# Shaping a minibinder to a DUF1905 surface

The surface this binder covers on its target, a DUF1905 domain-containing protein, is a set of strands bearing aromatic side chains, bordered by loops that offer tryptophans, a phenylalanine among glycines, and several charges. The binder has 77 residues in four helices. All structures and effects described here come from computation, not from experiment.

Target: MFVFDAELWVWDARRMDTWTFVTLPEDVSDQIRDIATPGAGFGAVKVRVGVGASNWSTSVFPDKQSGCYVLPIKAAVRKKNAIEAGDVVEVTVEVV

Starting binder: DEEEDVKIAKKLAKSKEVRKLAKDEVEQMDEEDFEAMIFYIYQKFKKDGPEGVAESSEEQKKKYKKLYKIMKKVIKQ

Predicted structure:
Amino acid sequence: MFVFDAELWVWDARRMDTWTFVTLPEDVSDQIRDIATPGAGFGAVKVRVGVGASNWSTSVFPDKQSGCYVLPIKAAVRKKNAIEAGDVVEVTVEVV
Amino acid sequence: DEEEDVKIAKKLAKSKEVRKLAKDEVEQMDEEDFEAMIFYIYQKFKKDGPEGVAESSEEQKKKYKKLYKIMKKVIKQ
Repeated sequence: MFVFDAELWVWDARRMDTWTFVTLPEDVSDQIRDIATPGAGFGAVKVRVGVGASNWSTSVFPDKQSGCYVLPIKAAVRKKNAIEAGDVVEVTVEVV
Repeated sequence: DEEEDVKIAKKLAKSKEVRKLAKDEVEQMDEEDFEAMIFYIYQKFKKDGPEGVAESSEEQKKKYKKLYKIMKKVIKQ
């Protein structure tokens, strides 16, 4: 179980109607990488995520440049919790 | 352009070839999250090419190279 604050971001700020992400902190990402089993996928790691009132299952996926994992924050979660790109939110992640 | 990239990512996420290649991820993620991952990878491919994406094993390298080839076919359509 990892708990951290993360800023919501979008790839292109001019297109705020696209997909939204958070980046897991480097220390959290390093620990997840140690737990993760090398596998057949694109390096994605199965997780259970908590943000505000929302809990759901998904995967985090790696970013080579930062060495960190990236997590999508889907529209339903953003609407339920009234959050948007630029906001800092508390995220819980459990590797499953 | 950015609008075209969104259309390409959505098309890739629906592709039978992509979904077979990313079977584990399709099982783990709902469609919107999967689209987000495909969009992210597509943007990284544009910026850094297939060799610039995170790869921890030979099997992962092969999957990223296959995805890159599929992406190029989709762009041509």

Each variant is made from the parent, the best design so far, which at first is the starting binder.

## The aromatic patch and its borders

The binder's Lys10 rests on target Trp19, while its Tyr40 lies among target Trp9, Trp11, Phe21, Phe61 and Val70 and hydrogen-bonds to Asp63. With K10E and Y40E, is binding tightened or loosened? Loosened, by the look of the prediction. Glu10 keeps its contact, but Glu40 loses target Trp9 and Val70 and puts a negative charge beside Asp63, a likely cause.

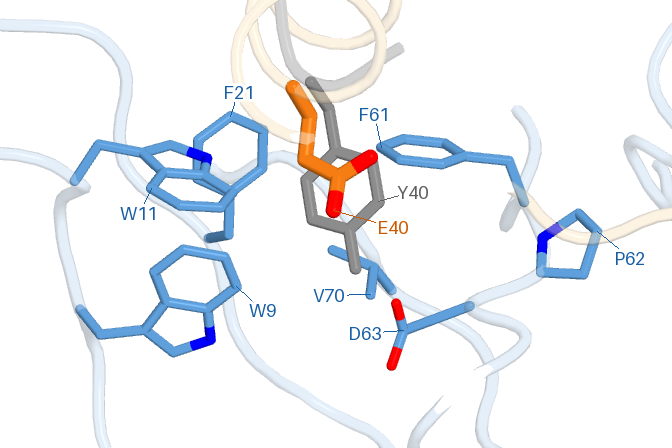
Y40E near target Trp11, Phe21, Phe61 and Asp63, with the old side chain gray, the new one orange and target residues blue. These views use one predicted model apiece and draw its polar contacts as dashes; some don't hold up in repeat predictions, and the text doesn't count them.

Binder Gln43 hydrogen-bonds to target Trp11, and Ala54 grazes target Lys64. Would you expect Q43M with A54E to loosen the binder's hold? No, the predicted hold is about the same. Met43 still lies against the tryptophan and Glu54 stays peripheral, so that hydrogen bond seems dispensable.

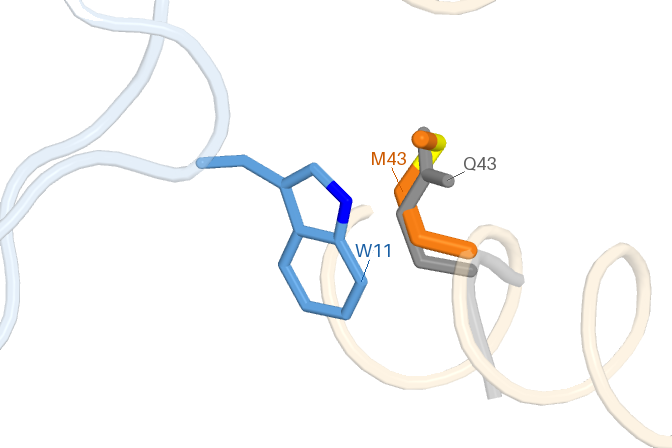
Q43M beside target Trp11.

Binder Gly52 hardly reaches target Lys64, whereas Leu67 leans on target Phe42. How would you characterise the effect of G52Q and L67F? Neutral: modelled binding is essentially unaltered. Gln52 makes little contact, and Phe67 takes over against the same ring, apparently an even trade of hydrophobic groups.

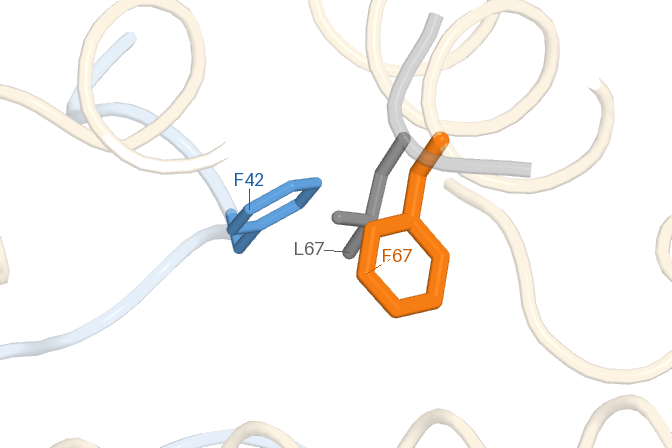
L67F beside target Phe42.

In the binder's third helix, Ala36 nestles against target Trp19, Phe21 and Pro72, and Met37 against target Phe61. Would A36N with M37K be a step backward? Yes, predicted binding worsens greatly. Those contacts persist, and Asn36 even adds a hydrogen bond to target Trp19. Perhaps burying polar and charged groups among rings costs more than that bond repays.

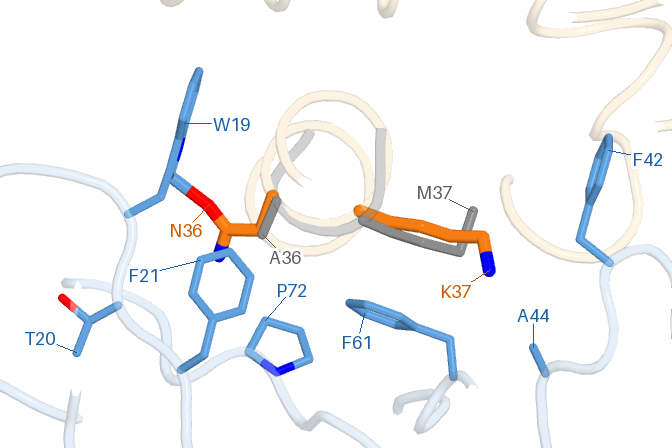
A36N and M37K near target Trp19, Phe21, Phe61 and Pro72.

Binder Ala36 and Tyr40 both touch target Phe21 in this patch. With A36V and Y40V, does binding tighten or loosen? It is predicted to loosen. Val36 additionally reaches target Phe61, but Val40 retains only target Trp11 and Phe21 and cannot bond to Asp63. Hydrophobic character alone seems insufficient here.

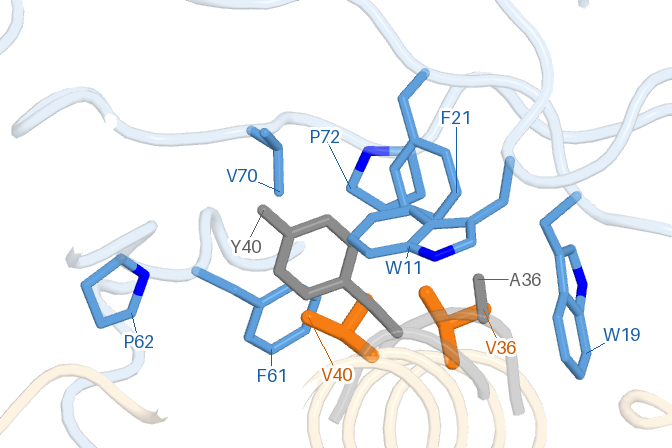
Y40V and A36V among target Trp11, Trp19, Phe21 and Phe61.

## Around the glycine-rich loop

Binder Gln28 touches target Lys46 and hydrogen-bonds to Ser59; binder Lys63 lies along target Gly41 and Phe42. Would you expect Q28M and K63R to weaken the hold? No, the computed hold hardly changes. Met28 trades the hydrogen bond for packing across target Ala44, Lys46 and Ser59, while Arg63 bonds to the backbone of target Gly41. Gains and losses may cancel.

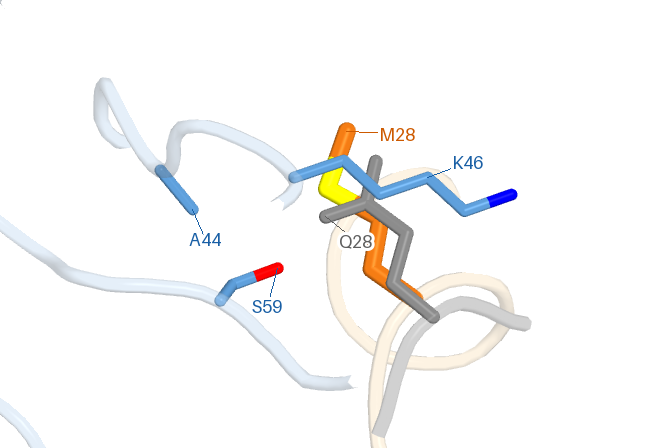
Q28M beside target Ala44, Lys46 and Ser59.

Binder Lys44 touches target Trp11 and forms a salt bridge with Asp63. What is the effect of K44Q, together with K63R beside the glycine-rich loop? Neutral, by prediction. Arg63 keeps the lysine's packing and Gln44 nearly loses both partners, suggesting that this parent can spare the salt bridge.

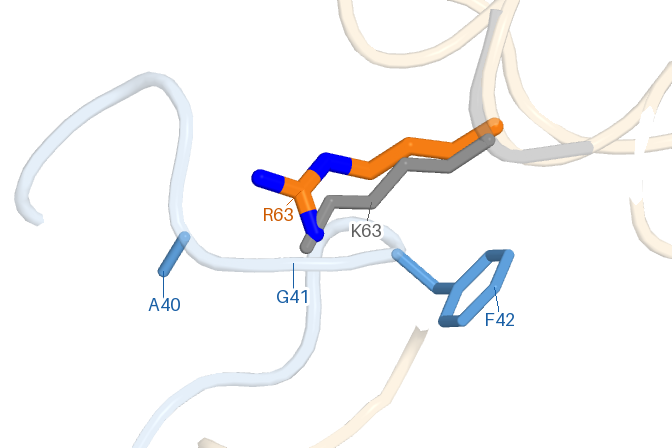
K63R beside target Ala40, Gly41 and Phe42.

Binder Asp24 only brushes target Ala40 and Gly41, on the loop where binder Lys63 rests. Would D24S with K63L be a step backward? No, in the model it is more like standing still. Ser24 remains marginal and Leu63 covers the same residues as the lysine, so that contact probably needs no charge.

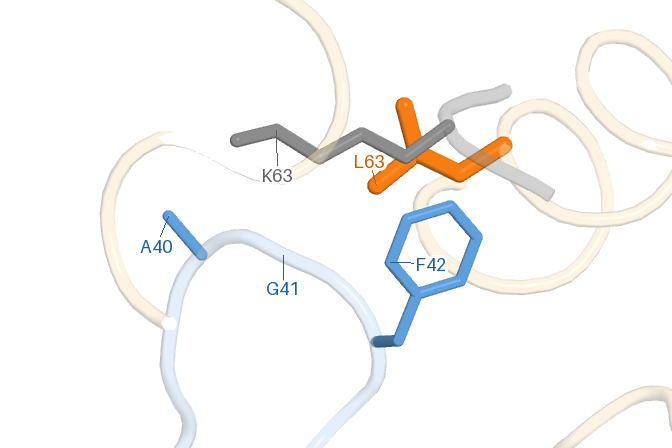
K63L beside target Ala40, Gly41 and Phe42.

Binder Val53 skims target Lys64, and Gln60 sits against target Phe42. With V53A and Q60N, is binding tightened or loosened? Seemingly neither, as computed. Ala53 remains on the fringe and the shorter Asn60 scarcely meets the loop, perhaps tolerated because other binder residues still surround the phenylalanine.

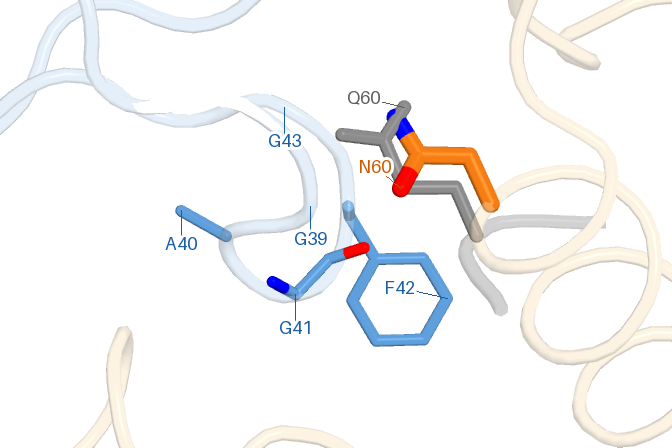
Q60N near the target loop from Gly39 to Gly43.

## The third helix and its flanks

Return to binder Met37, on target Phe61, and Tyr40, which spans the aromatic patch to target Asp63. Would you expect M37R with Y40H to loosen the hold? No, they are predicted to tighten it, and this variant becomes the parent. Arg37 stays on target Phe61 and adds a hydrogen bond to the Phe42 backbone. His40 covers less than the tyrosine but keeps target Trp11, Phe61 and the bond to Asp63. Combining packing with a polar partner may be what helps, though neither replacement can be credited alone.

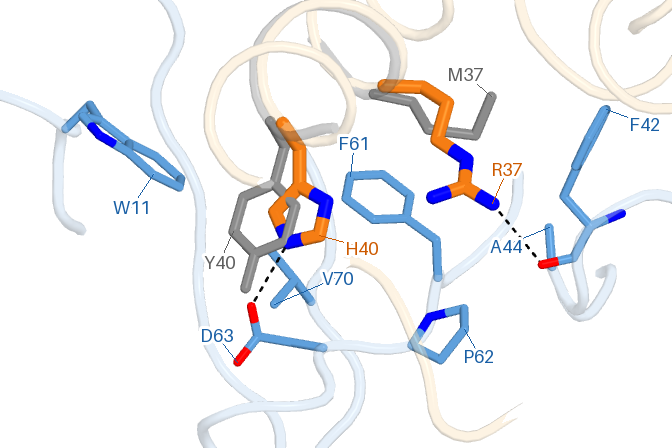
Y40H and M37R near target Trp11, Phe42, Phe61 and Asp63.

Binder Arg37 now links target Phe61 and the Phe42 backbone, while Gln43 bonds to target Trp11. How would you characterise R37K with Q43M? Very unfavourable: predicted binding suffers badly. Both new residues pack but lose their hydrogen bonds, and binder His40 loses its bond to target Asp63. Since Q43M was tolerated earlier, suspicion falls on lysine, which keeps the charge but lacks arginine's reach and broad bonding group.

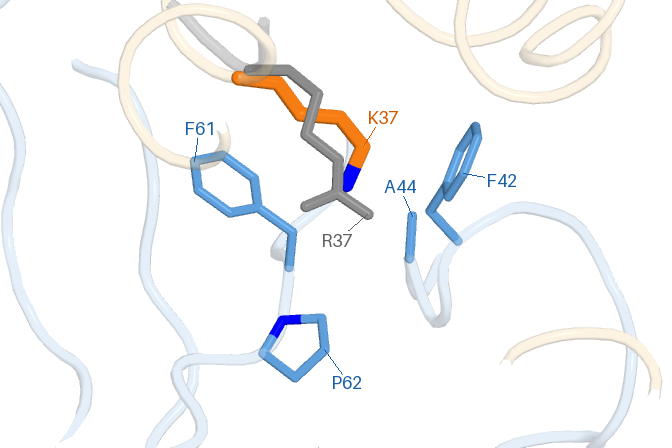
R37K near target Phe42, Ala44 and Phe61.

Binder Ala9 touches target Trp19, and in this parent Ala54 touches target Pro62. Would A9Y with A54W be a step backward? Yes, a large one in predicted binding. Tyr9 swaps packing for a hydrogen bond to target Trp19, which also loses contact with binder Val6. Trp54 spreads over target Arg33, Pro62, Asp63, Lys64 and Gly67. These added contacts do not explain the drop, though bulk may disturb the fit.

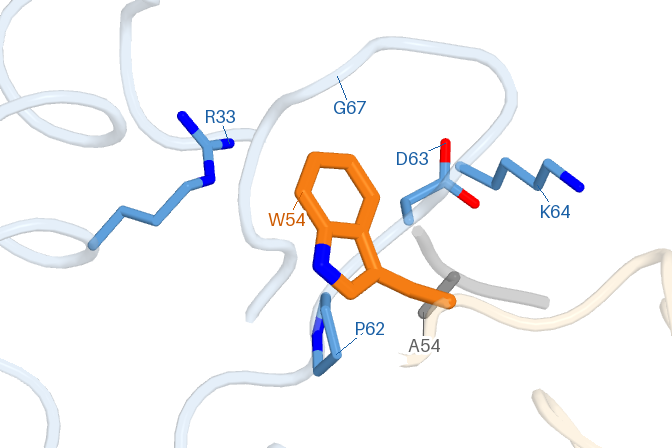
A54W near target Arg33, Pro62, Asp63, Lys64 and Gly67.

Binder Glu25 lies against target Phe42 and Ala44, and Met29, in the following binder loop, against target Ser59. With E25N and M29G, is binding tightened or loosened? Much loosened, the prediction says. Both smaller residues almost lose touch with the target. Lost packing is a plausible reason, and glycine may also slacken the loop.

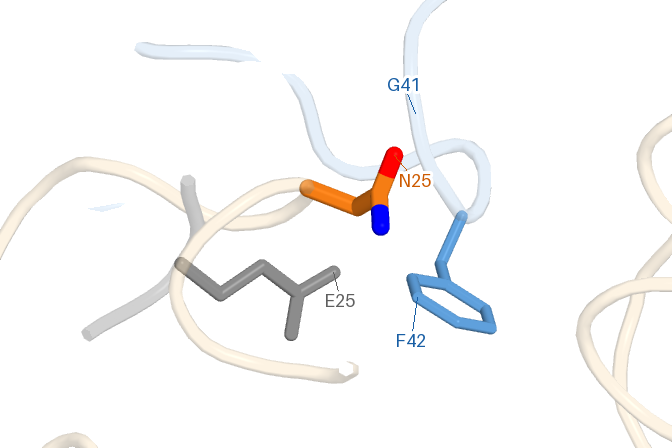
E25N near target Gly41 and Phe42, with the old binder laid onto the new pose.

Binder Arg37 holds the backbone of target Phe42, while Lys44 pairs with target Asp63 and bonds to Gln65. Would you expect R37V with K44A to loosen the hold? Yes, the modelled hold loosens. Val37 keeps only target Phe61 and Ala44 hardly touches anything, so the missing polar links probably matter.

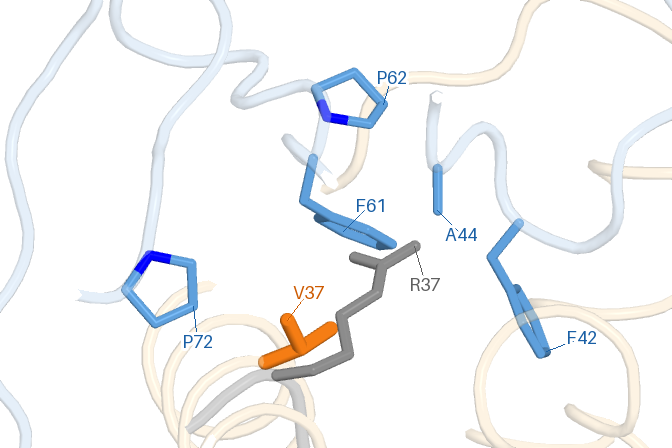
R37V near target Phe42, Phe61 and Pro72.

Binder Lys44 has its salt bridge to target Asp63, whereas binder Lys73 makes no lasting target contact. What effect do K44E and K73R have? An unfavourable one: computed binding suffers. Glu44 finds the backbone of target Lys64 but sits close to Asp63. Since neutral glutamine was tolerated in the earlier parent, repulsion may matter more than the lost bridge.

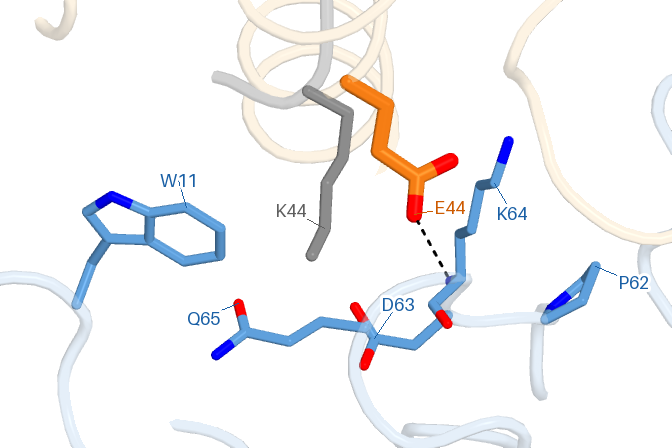
K44E near target Asp63, Lys64 and Gln65.

Binder Ala22 now only grazes target Phe42, and Glu51 bonds through its backbone to target Lys64. Would A22M with E51D be a step backward? No, a predicted step forward, and this variant becomes the parent. Met22 reaches the phenylalanine, while Asp51 keeps the backbone bond. The added hydrophobic contact is an attractive explanation, although the replacements are not tested separately.

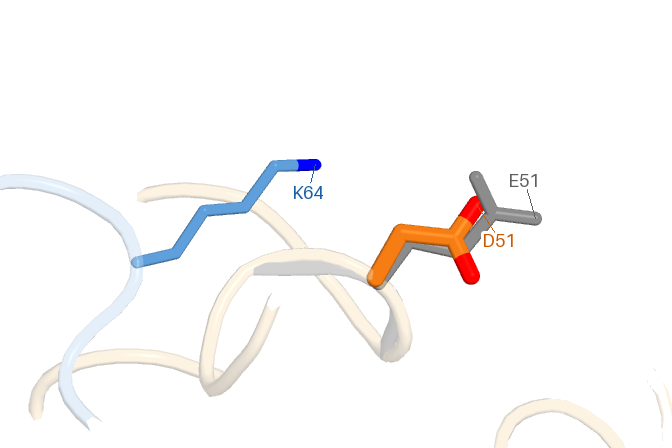
E51D beside target Lys64.

Binder Ala36 still sits against target Trp19, Phe21 and Pro72, and binder Glu55 against target Lys64. With A36F and E55D, does binding tighten or loosen? It loosens sharply in the model. Phe36 additionally reaches target Trp11 and Phe61, but target Trp19 loses its packing with binder Ala9 and its bond to binder Glu35. Asp55 scarcely meets the lysine. The large ring may be unsettling its neighbours.

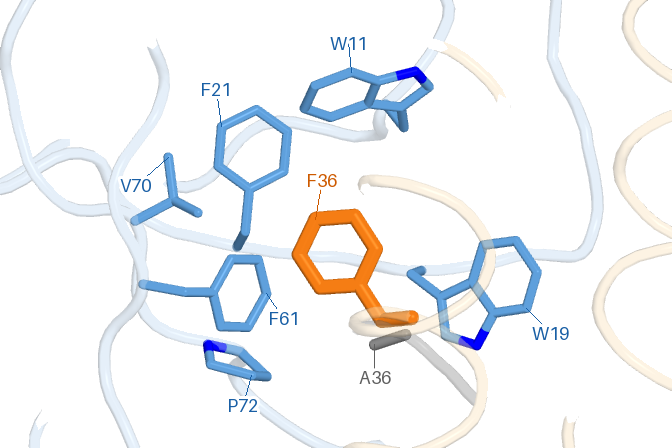
A36F among target Trp11, Trp19, Phe21, Phe61 and Pro72.

## The whole interface

The best design carries A22M, M37R, Y40H and E51D. It is predicted to bind far better than the start, with a confidently modelled interface.

Final binder: DEEEDVKIAKKLAKSKEVRKLMKDEVEQMDEEDFEARIFHIYQKFKKDGPDGVAESSEEQKKKYKKLYKIMKKVIKQ

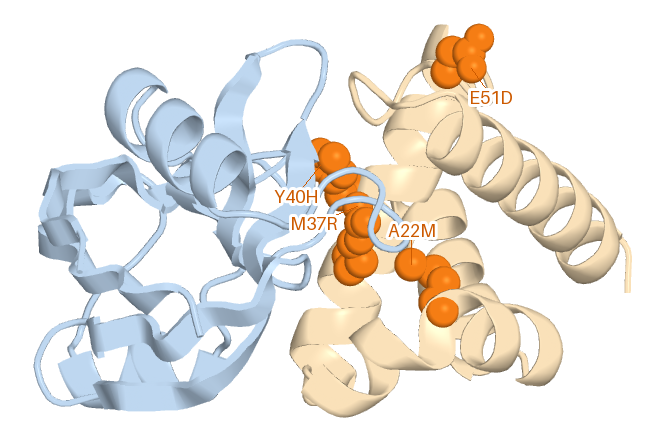
The final complex, with the target pale blue, the binder pale orange and side chains that differ from the start as orange spheres.

What, then, does this target want? Because replacements come in pairs, each preference is an inference. Along the binder's third helix, the predictions favour a small alanine at 36, an arginine at 37 that joins target Phe61 to the Phe42 backbone, and a hydrogen-bonding ring at 40, such as histidine, facing target Asp63. They also favour hydrophobic packing around target Phe42 from binder positions 22 and 67, side chains long enough to make contact at 25 and 29, and continued cover of target Trp19 by the first helix.

Binder positions 28, 43, 60 and 63 appear forgiving. The predictions disfavour glutamate at 40 or 44 near target Asp63, lysine or valine at 37, larger residues at 36, and bulky rings placed together at 9 and 54.